# A nanobody against a Chloroflexota cupin

An arginine on a short helix is the most distinctive residue of this site on a cupin from Chloroflexota. Beside it lie a second arginine, a proline-rich loop, a strand bearing an aspartate, and the protein's N-terminus. This account follows variants of a nanobody (VHH) designed against that surface. Every structure, and every gain or loss in binding, was estimated by computation rather than measured.

Target sequence: MKPYRRKLSSEDAATGSILIEKRVWRAFPPPMTEFDVDVAGARFATRIVAEDCACVPPPHQHYHLEAGHFRDLLDFARGSVIEIDAGDAGFVVRNG

Starting nanobody: EVQLVESGGGLVQAGGSLRLSCVASGIIPEDDWMAWYRQPPGNERDWVATIYDEGTVYADSVKGRFTVSRDNAKNTLYLQMNSLEPEDTATYYCWDAEREIWGQGTLVTVSS

The two are predicted to dock like this:
Amino acid sequence: MKPYRRKLSSEDAATGSILIEKRVWRAFPPPMTEFDVDVAGARFATRIVAEDCACVPPPHQHYHLEAGHFRDLLDFARGSVIEIDAGDAGFVVRNG
Amino acid sequence: EVQLVESGGGLVQAGGSLRLSCVASGIIPEDDWMAWYRQPPGNERDWVATIYDEGTVYADSVKGRFTVSRDNAKNTLYLQMNSLEPEDTATYYCWDAEREIWGQGTLVTVSS
Repeated sequence: MKPYRRKLSSEDAATGSILIEKRVWRAFPPPMTEFDVDVAGARFATRIVAEDCACVPPPHQHYHLEAGHFRDLLDFARGSVIEIDAGDAGFVVRNG
Repeated sequence: EVQLVESGGGLVQAGGSLRLSCVASGIIPEDDWMAWYRQPPGNERDWVATIYDEGTVYADSVKGRFTVSRDNAKNTLYLQMNSLEPEDTATYYCWDAEREIWGQGTLVTVSS
């Protein structure tokens, strides 16, 4: 099975965040807990943010990994593919 | 339908060790995302560790003391807990991403 894989939306690219699907976010530290990720060999502190959404009933949450401070190390545009994996140094964020 | 069952909890003195097991009642893919969580009394569930394939990631509070491993032949996830401290007292749960399921939990109490 592949690592977590996200094809970035226009919203992801505009906000500097990576949507984490509801079914998998519990593989990562809970929202607002700071943790390190490796991006291109450098370590960055980040977190998942839960955002409330009432776009469709019932009210629900969307989960986003903050990426604005490391996005320049990635191909980070609408349609770019991002993968999140578990490696020796912890979570790894890279292009897919 | 697959169920997860944790076992191995109990009362242990500070400095001691325990090994928890999480047995799945069905086949779990080798490359499924799985995690251990814990819920201290009166608190929310906190993330402890994640395993995906051969990669493991630990919360800072347990790094160096806890080790996650997997026995795919037995559909079992393990949590080896060493150098236990009273703040490790919690109900421990395993979680499986593919089916989005939790186990029912096993209680670990660490006495000072």

Residues are numbered sequentially along each chain, without an antibody numbering scheme. The helix arginine, target R26, lay against nanobody Y37, W95 and W102, while nanobody W47 covered target P29, P30 and F91. Each variant was made from the current lead, initially the starting design, and compared with it.

## D31S

The predicted effect of D31S on binding was strongly unfavorable. In CDR1, D31 had rested against target M1. Serine is shorter and uncharged, so it may have lost an attraction to the positive N-terminal region, but the variant had no reliable pose in which to check this.

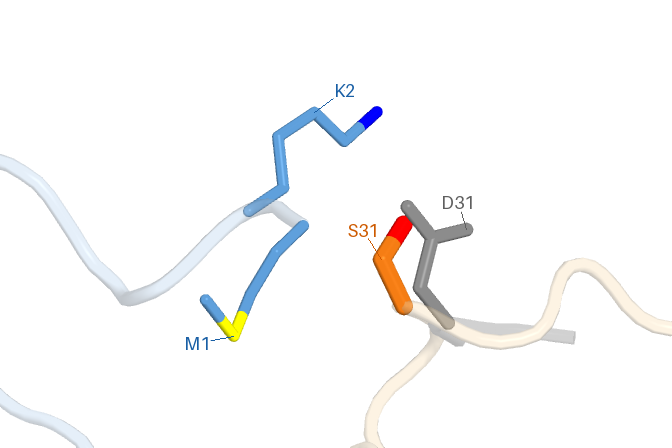
D31S beside target M1 and K2, with the old side chain gray, the new one orange and target residues blue. Here and below, any dashes link polar atoms that lie close in one sampled model; the text goes by what most predictions agree on, which may be fewer bonds.

## E98W

E98W made predicted binding much weaker. E98, in CDR3, had hydrogen-bonded to target R23 through its backbone, which tryptophan could in principle also do. The complex could no longer be placed with confidence, and that contact alone did not explain why.

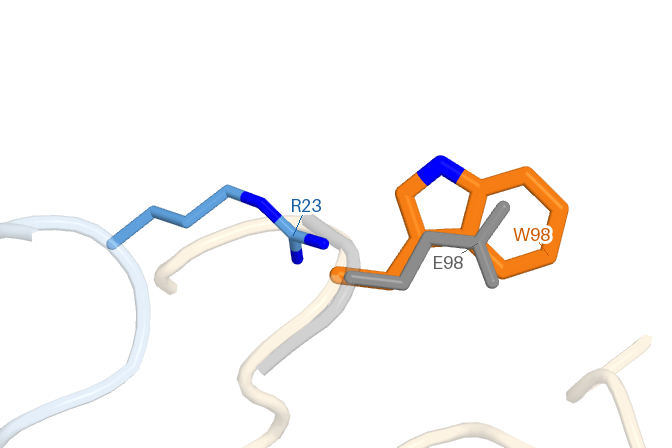
E98W near target R23.

## E100K

As a variant of the current lead, E100K was modelled as a far weaker binder. E100 of CDR3 had lain against target R23. Lysine reversed the charge next to that arginine, making repulsion a plausible cause, although no dependable binding geometry emerged.

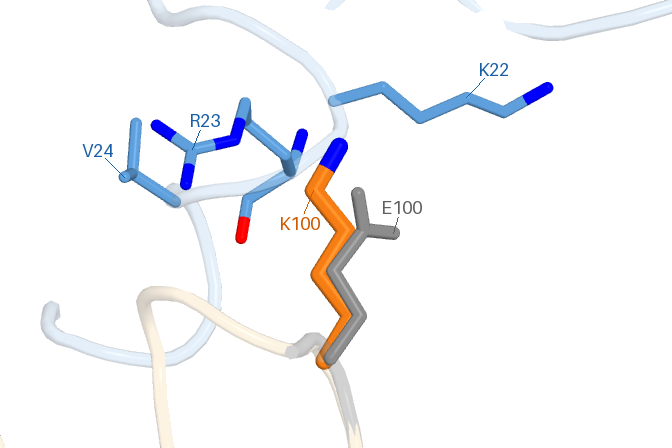
E100K laid onto the earlier design's pose, with target K22, R23 and V24.

## D31W+E98H+E100G

Given D31W+E98H+E100G, the model expected greatly diminished binding. The mutations removed the acidic side chain at target M1 and both glutamates near target R23, leaving the pose uncertain. Losing negative charge opposite a basic surface could account for this, but the individual effects were inseparable.

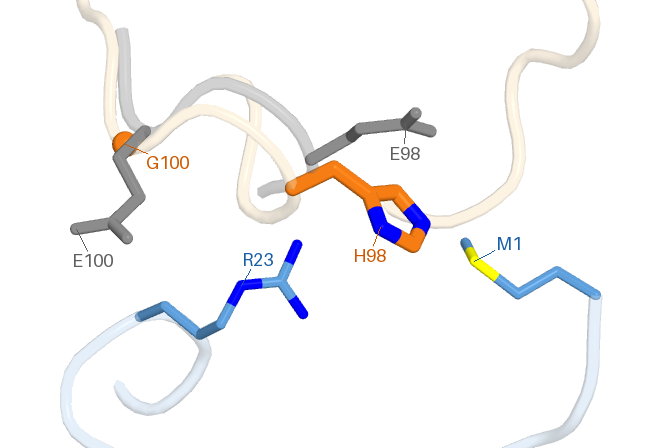
E98H and E100G laid onto the earlier design's pose, with target M1 and R23.

## W33Y

With W33Y, computed binding deteriorated sharply. The CDR1 tryptophan had spanned target A27 on the helix and D85 and A86 on the strand. The tyrosine variant found no convincing placement, suggesting that a smaller aromatic ring could not fill the space between them.

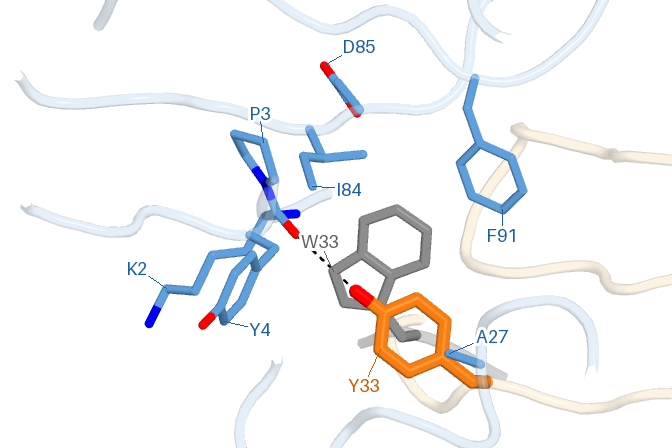
W33Y among target residues including A27, I84, D85 and F91.

## A35E

Once A35E was made, the predicted interaction was severely undermined. A35, at the end of CDR1, had only grazed target R26. Glutamate might seem a natural partner for arginine, but no credible complex formed. There was perhaps too little room or water for a carboxylate among the surrounding aromatic rings.

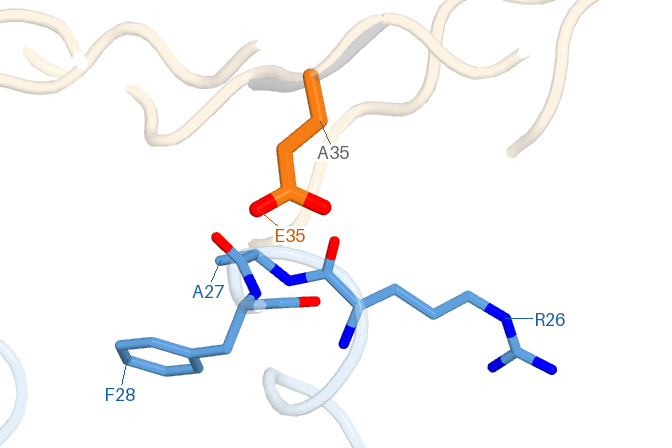
A35E laid onto the earlier design's pose, with target R26, A27 and F28.

## W95E

The computed effect of W95E was highly unfavorable. W95, at the base of CDR3, had covered target V24, R26 and A27, whereas the glutamate variant had no settled pose. An indole offers a broad face to both aliphatic groups and arginine, which a complementary charge apparently could not replace.

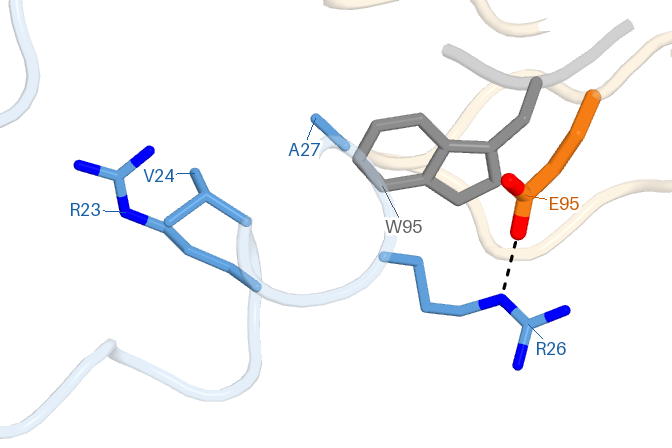
W95E with target R23, V24, R26 and A27.

## V57W

V57W made modelled binding far weaker. V57 of CDR2 had fitted against target A86, G90 and F91. Tryptophan kept the hydrophobic character but was probably too large for this close approach, and the model could not position the variant reliably.

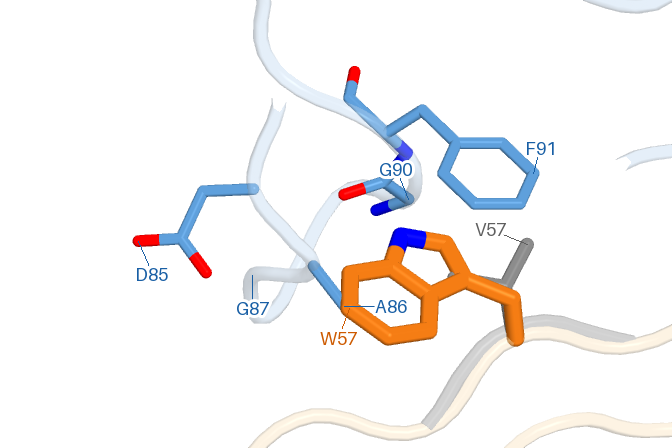
V57W laid onto the earlier design's pose, near target A86, G90 and F91.

## W33E

The W33E variant was predicted to bind much more weakly than the current lead. Glutamate took away the ring that had lain on target A27, D85 and A86 and put a negative charge near that aspartate. The pose was unresolved, as with tyrosine, so the common cause was probably the missing indole.

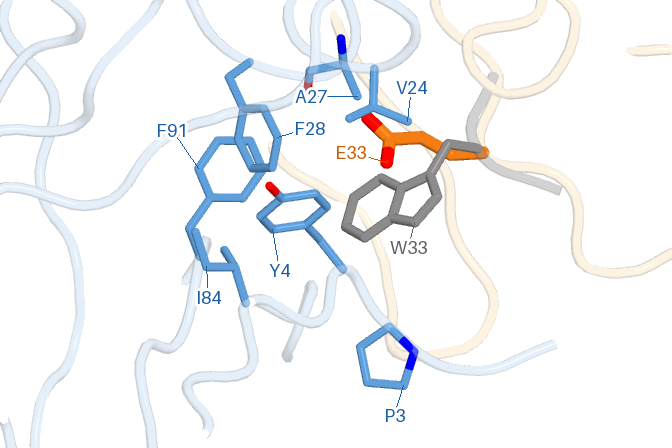
W33E among target residues including V24, A27, F28 and F91.

## T50S

Given T50S, expected binding was greatly diminished. T50, in CDR2, had touched target A27 and hydrogen-bonded to its backbone. Serine retained the hydroxyl and lacked only a methyl group, yet gave no trustworthy pose. This suggested that nonpolar bulk mattered here.

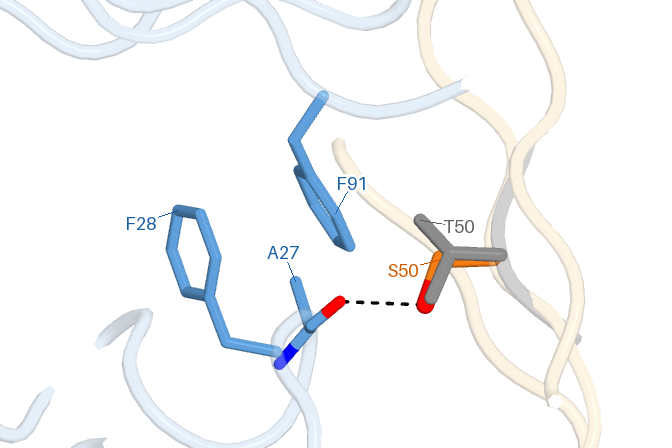
T50S with target A27, F28 and F91.

## E54G

With E54G, predicted binding deteriorated, though less steeply than in the preceding variants. E54 of CDR2 had made no persistent contact with the target, and the glycine variant's placement was doubtful. The contacts offered no explanation.

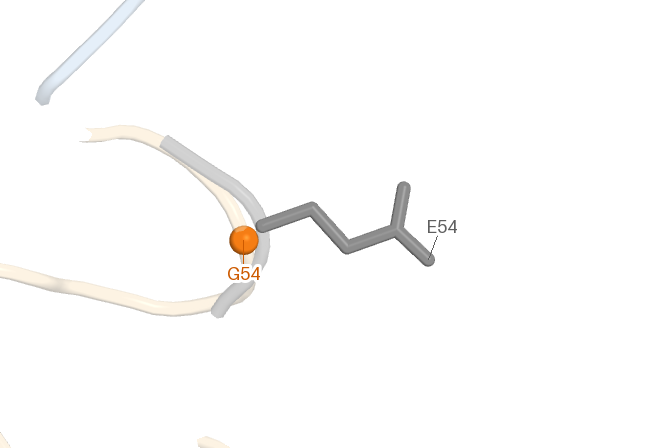
E54G, with no target residue close enough to be drawn.

## V57R

Once V57R was made, the modelled interaction was badly undermined. A long, charged side chain replaced the valine against target A86, G90 and F91, and no clear binding mode remained. Taken with V57W, this pointed to a space suited to a compact residue.

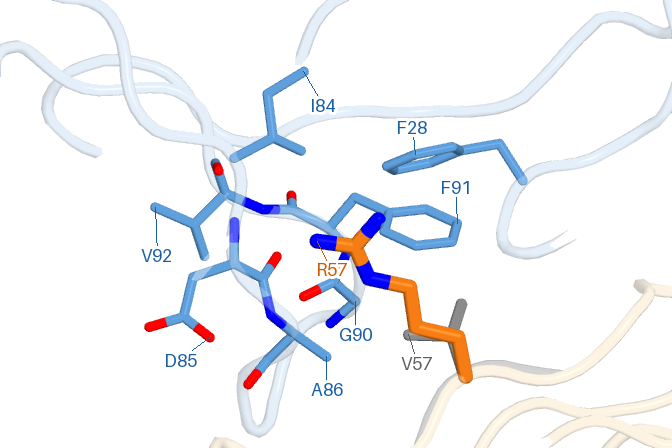
V57R laid onto the earlier design's pose, near target D85, A86, G90 and F91.

## Y52K

The predicted effect of Y52K was favorable, and the variant became the current lead. In CDR2, Y52 had lain against target K2 and P3 and hydrogen-bonded to the K2 backbone. Lysine gave up that bond but stayed against K2 and formed a salt bridge with target D85, the likely source of the gain.

Elsewhere, nanobody W33 gained contact with target F28 and F91, and E100 formed a salt bridge with target R23. Nanobody Y37 lost its hydrogen bond to the target's F28 backbone, and V57 lost contact with target A86.

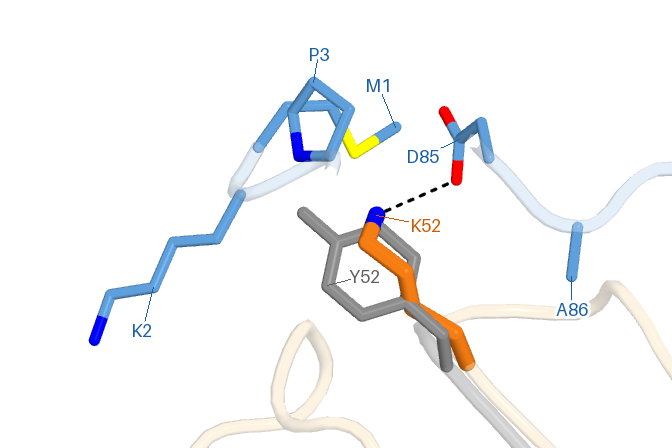
Y52K with target M1, K2, P3, D85 and A86.

## A35E

A35E, now made alongside K52, again made predicted binding much weaker. The alanine had still only brushed target R26, and glutamate again left the pose undetermined. The repetition supported the idea that this position had little room for a larger, charged group.

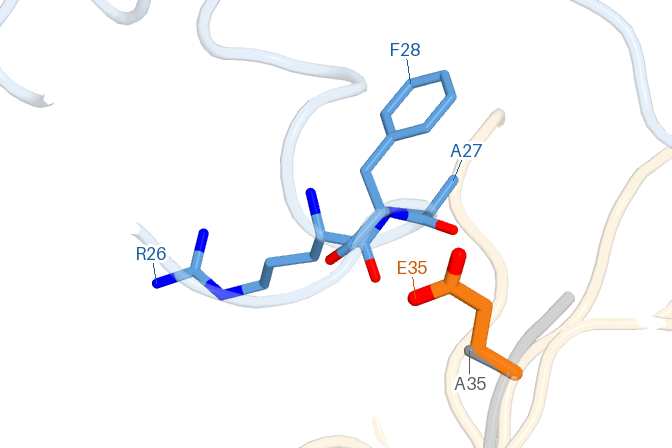
A35E laid onto the earlier design's pose, beside target R26, A27 and F28.

## T50V

As a variant of the current lead, T50V was a stronger predicted binder, and it was carried forward. Valine has nearly the shape of threonine, with a methyl in place of the hydroxyl. It gave up the hydrogen bond to the target's A27 backbone, kept contact with A27 and reached target F91.

Nanobody W47 now bonded to that backbone and touched target F28, while the salt bridge from E100 to target R23 lapsed. Together with T50S, this implied that position 50 served best as nonpolar packing, with a neighbor able to satisfy the backbone.

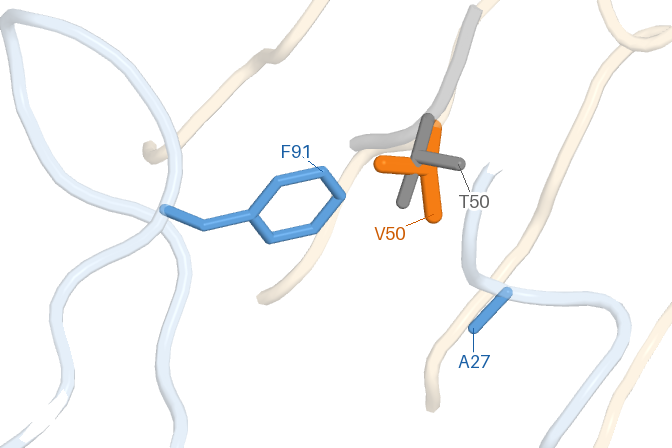
T50V with target A27 and F91.

## E30D+V50T+K52Y

Given E30D+V50T+K52Y, the model expected much poorer binding than for the current lead. Position 30 of CDR1 had no lasting target contact with either side chain. T50 and Y52 recovered their hydrogen bonds to the backbone of target A27 and K2, but position 50 left target F91 and the salt bridge to target D85 vanished.

Hydrogen bonds from nanobody D31 to target M1 and from W47 to target A27 were also lost. Undoing both earlier gains probably explained the decline, although a contribution from E30D could not be excluded.

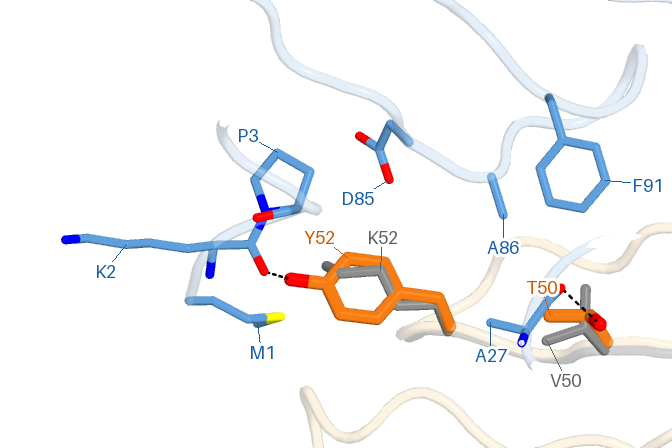
V50T and K52Y with target residues including K2, A27, D85 and F91.

## D31T+D32S+G55Y

With D31T+D32S+G55Y, computed binding deteriorated greatly. In the current lead, D31 lay against target M1 and K2 and hydrogen-bonded to their backbone, whereas threonine scarcely reached K2. Position 32 made no consistent contact before or after. In CDR2, Y55 settled on target A86 and G87, which glycine had only skimmed, and nanobody K52 lost contact with target P3.

The added tyrosine contact did not rescue the combination. Losing D31 was a plausible cause, consistent with D31S, but this variant did not isolate it.

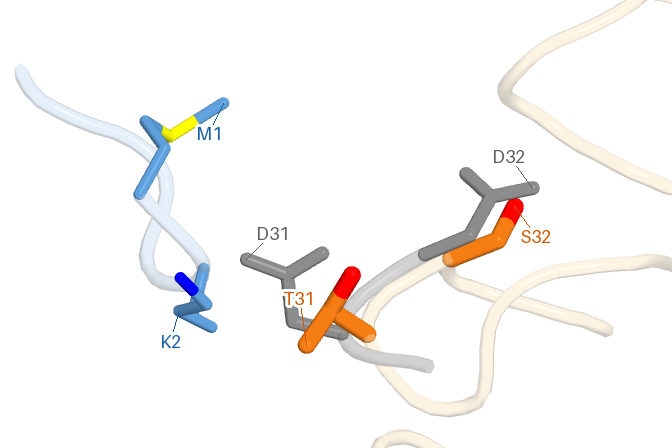
D31T and D32S near target M1 and K2.

## K52R+A97L+R99N

Once K52R+A97L+R99N was made, the predicted interaction was greatly strengthened, and the variant became the current lead. R52 kept the lysine's contacts with target K2 and P3 and its salt bridge to D85. In CDR3, A97 had hardly reached target R23, but leucine nestled against target M1, R23 and V24 and hydrogen-bonded to R23 through its backbone. R99 had been at the fringe of target R23, and asparagine made no regular contact.

Nanobody E100 regained its salt bridge to target R23, and V57 returned to target A86. Nanobody D31 lost its hydrogen bond to target M1, and W95 lost contact with target V24. The leucine's packing and the removal of a positive charge near target R23 were both plausible benefits, but no mutation could be credited alone.

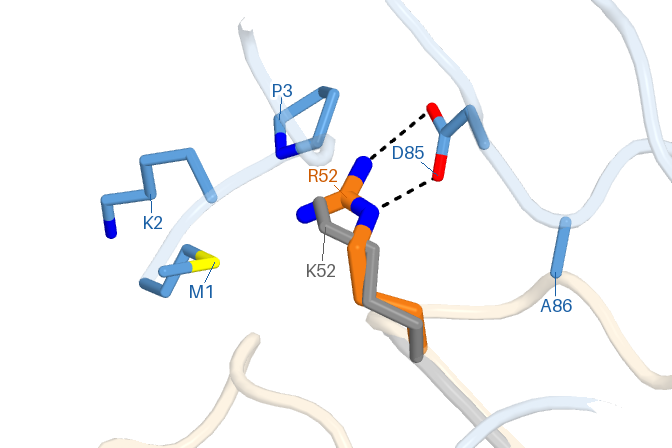
K52R with target M1, K2, P3, D85 and A86.

## The final design

This last variant was the best overall, differing from the start by T50V+Y52R+A97L+R99N. Its interface was modelled with confidence, and its predicted binding was far stronger than that of the starting design.

Final nanobody: EVQLVESGGGLVQAGGSLRLSCVASGIIPEDDWMAWYRQPPGNERDWVAVIRDEGTVYADSVKGRFTVSRDNAKNTLYLQMNSLEPEDTATYYCWDLENEIWGQGTLVTVSS

In this complex, nanobody D32 rather than D31 hydrogen-bonded to the backbone of target M1, and W33 bonded to that of target K2. Framework K63 lay near target R43, a possible repulsion that no variant tested.

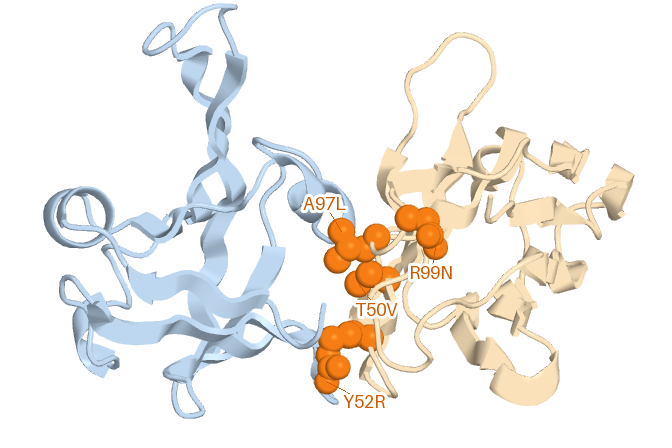
The whole final complex, with the target pale blue, the nanobody pale orange and the side chains that differ from the start as orange spheres.

## What this target wants from a binder

The predictions favored a nonpolar center with matched charges at its edges. Tryptophans at nanobody positions 33 and 95 covered the target's helix and neighboring strand, supported by the unvaried framework aromatics Y37, W47 and W102. Valine suited positions 50 and 57, on either side of target F91, and alanine suited position 35. Leucine at 97 reached target M1, R23 and V24, though it was tested only in combination.

At the edges, the predictions favored lysine or arginine at nanobody position 52 opposite target D85, glutamates at 98 and 100 near target R23, and CDR1 aspartates near the target's N-terminus. They disfavored shrinking the central tryptophans, enlarging position 57, serine at 50, lysine at 100 and, for unclear reasons, glycine at 54. They also disfavored glutamate at 35 or 95: target R26, despite its charge, appeared best met by aromatic rings.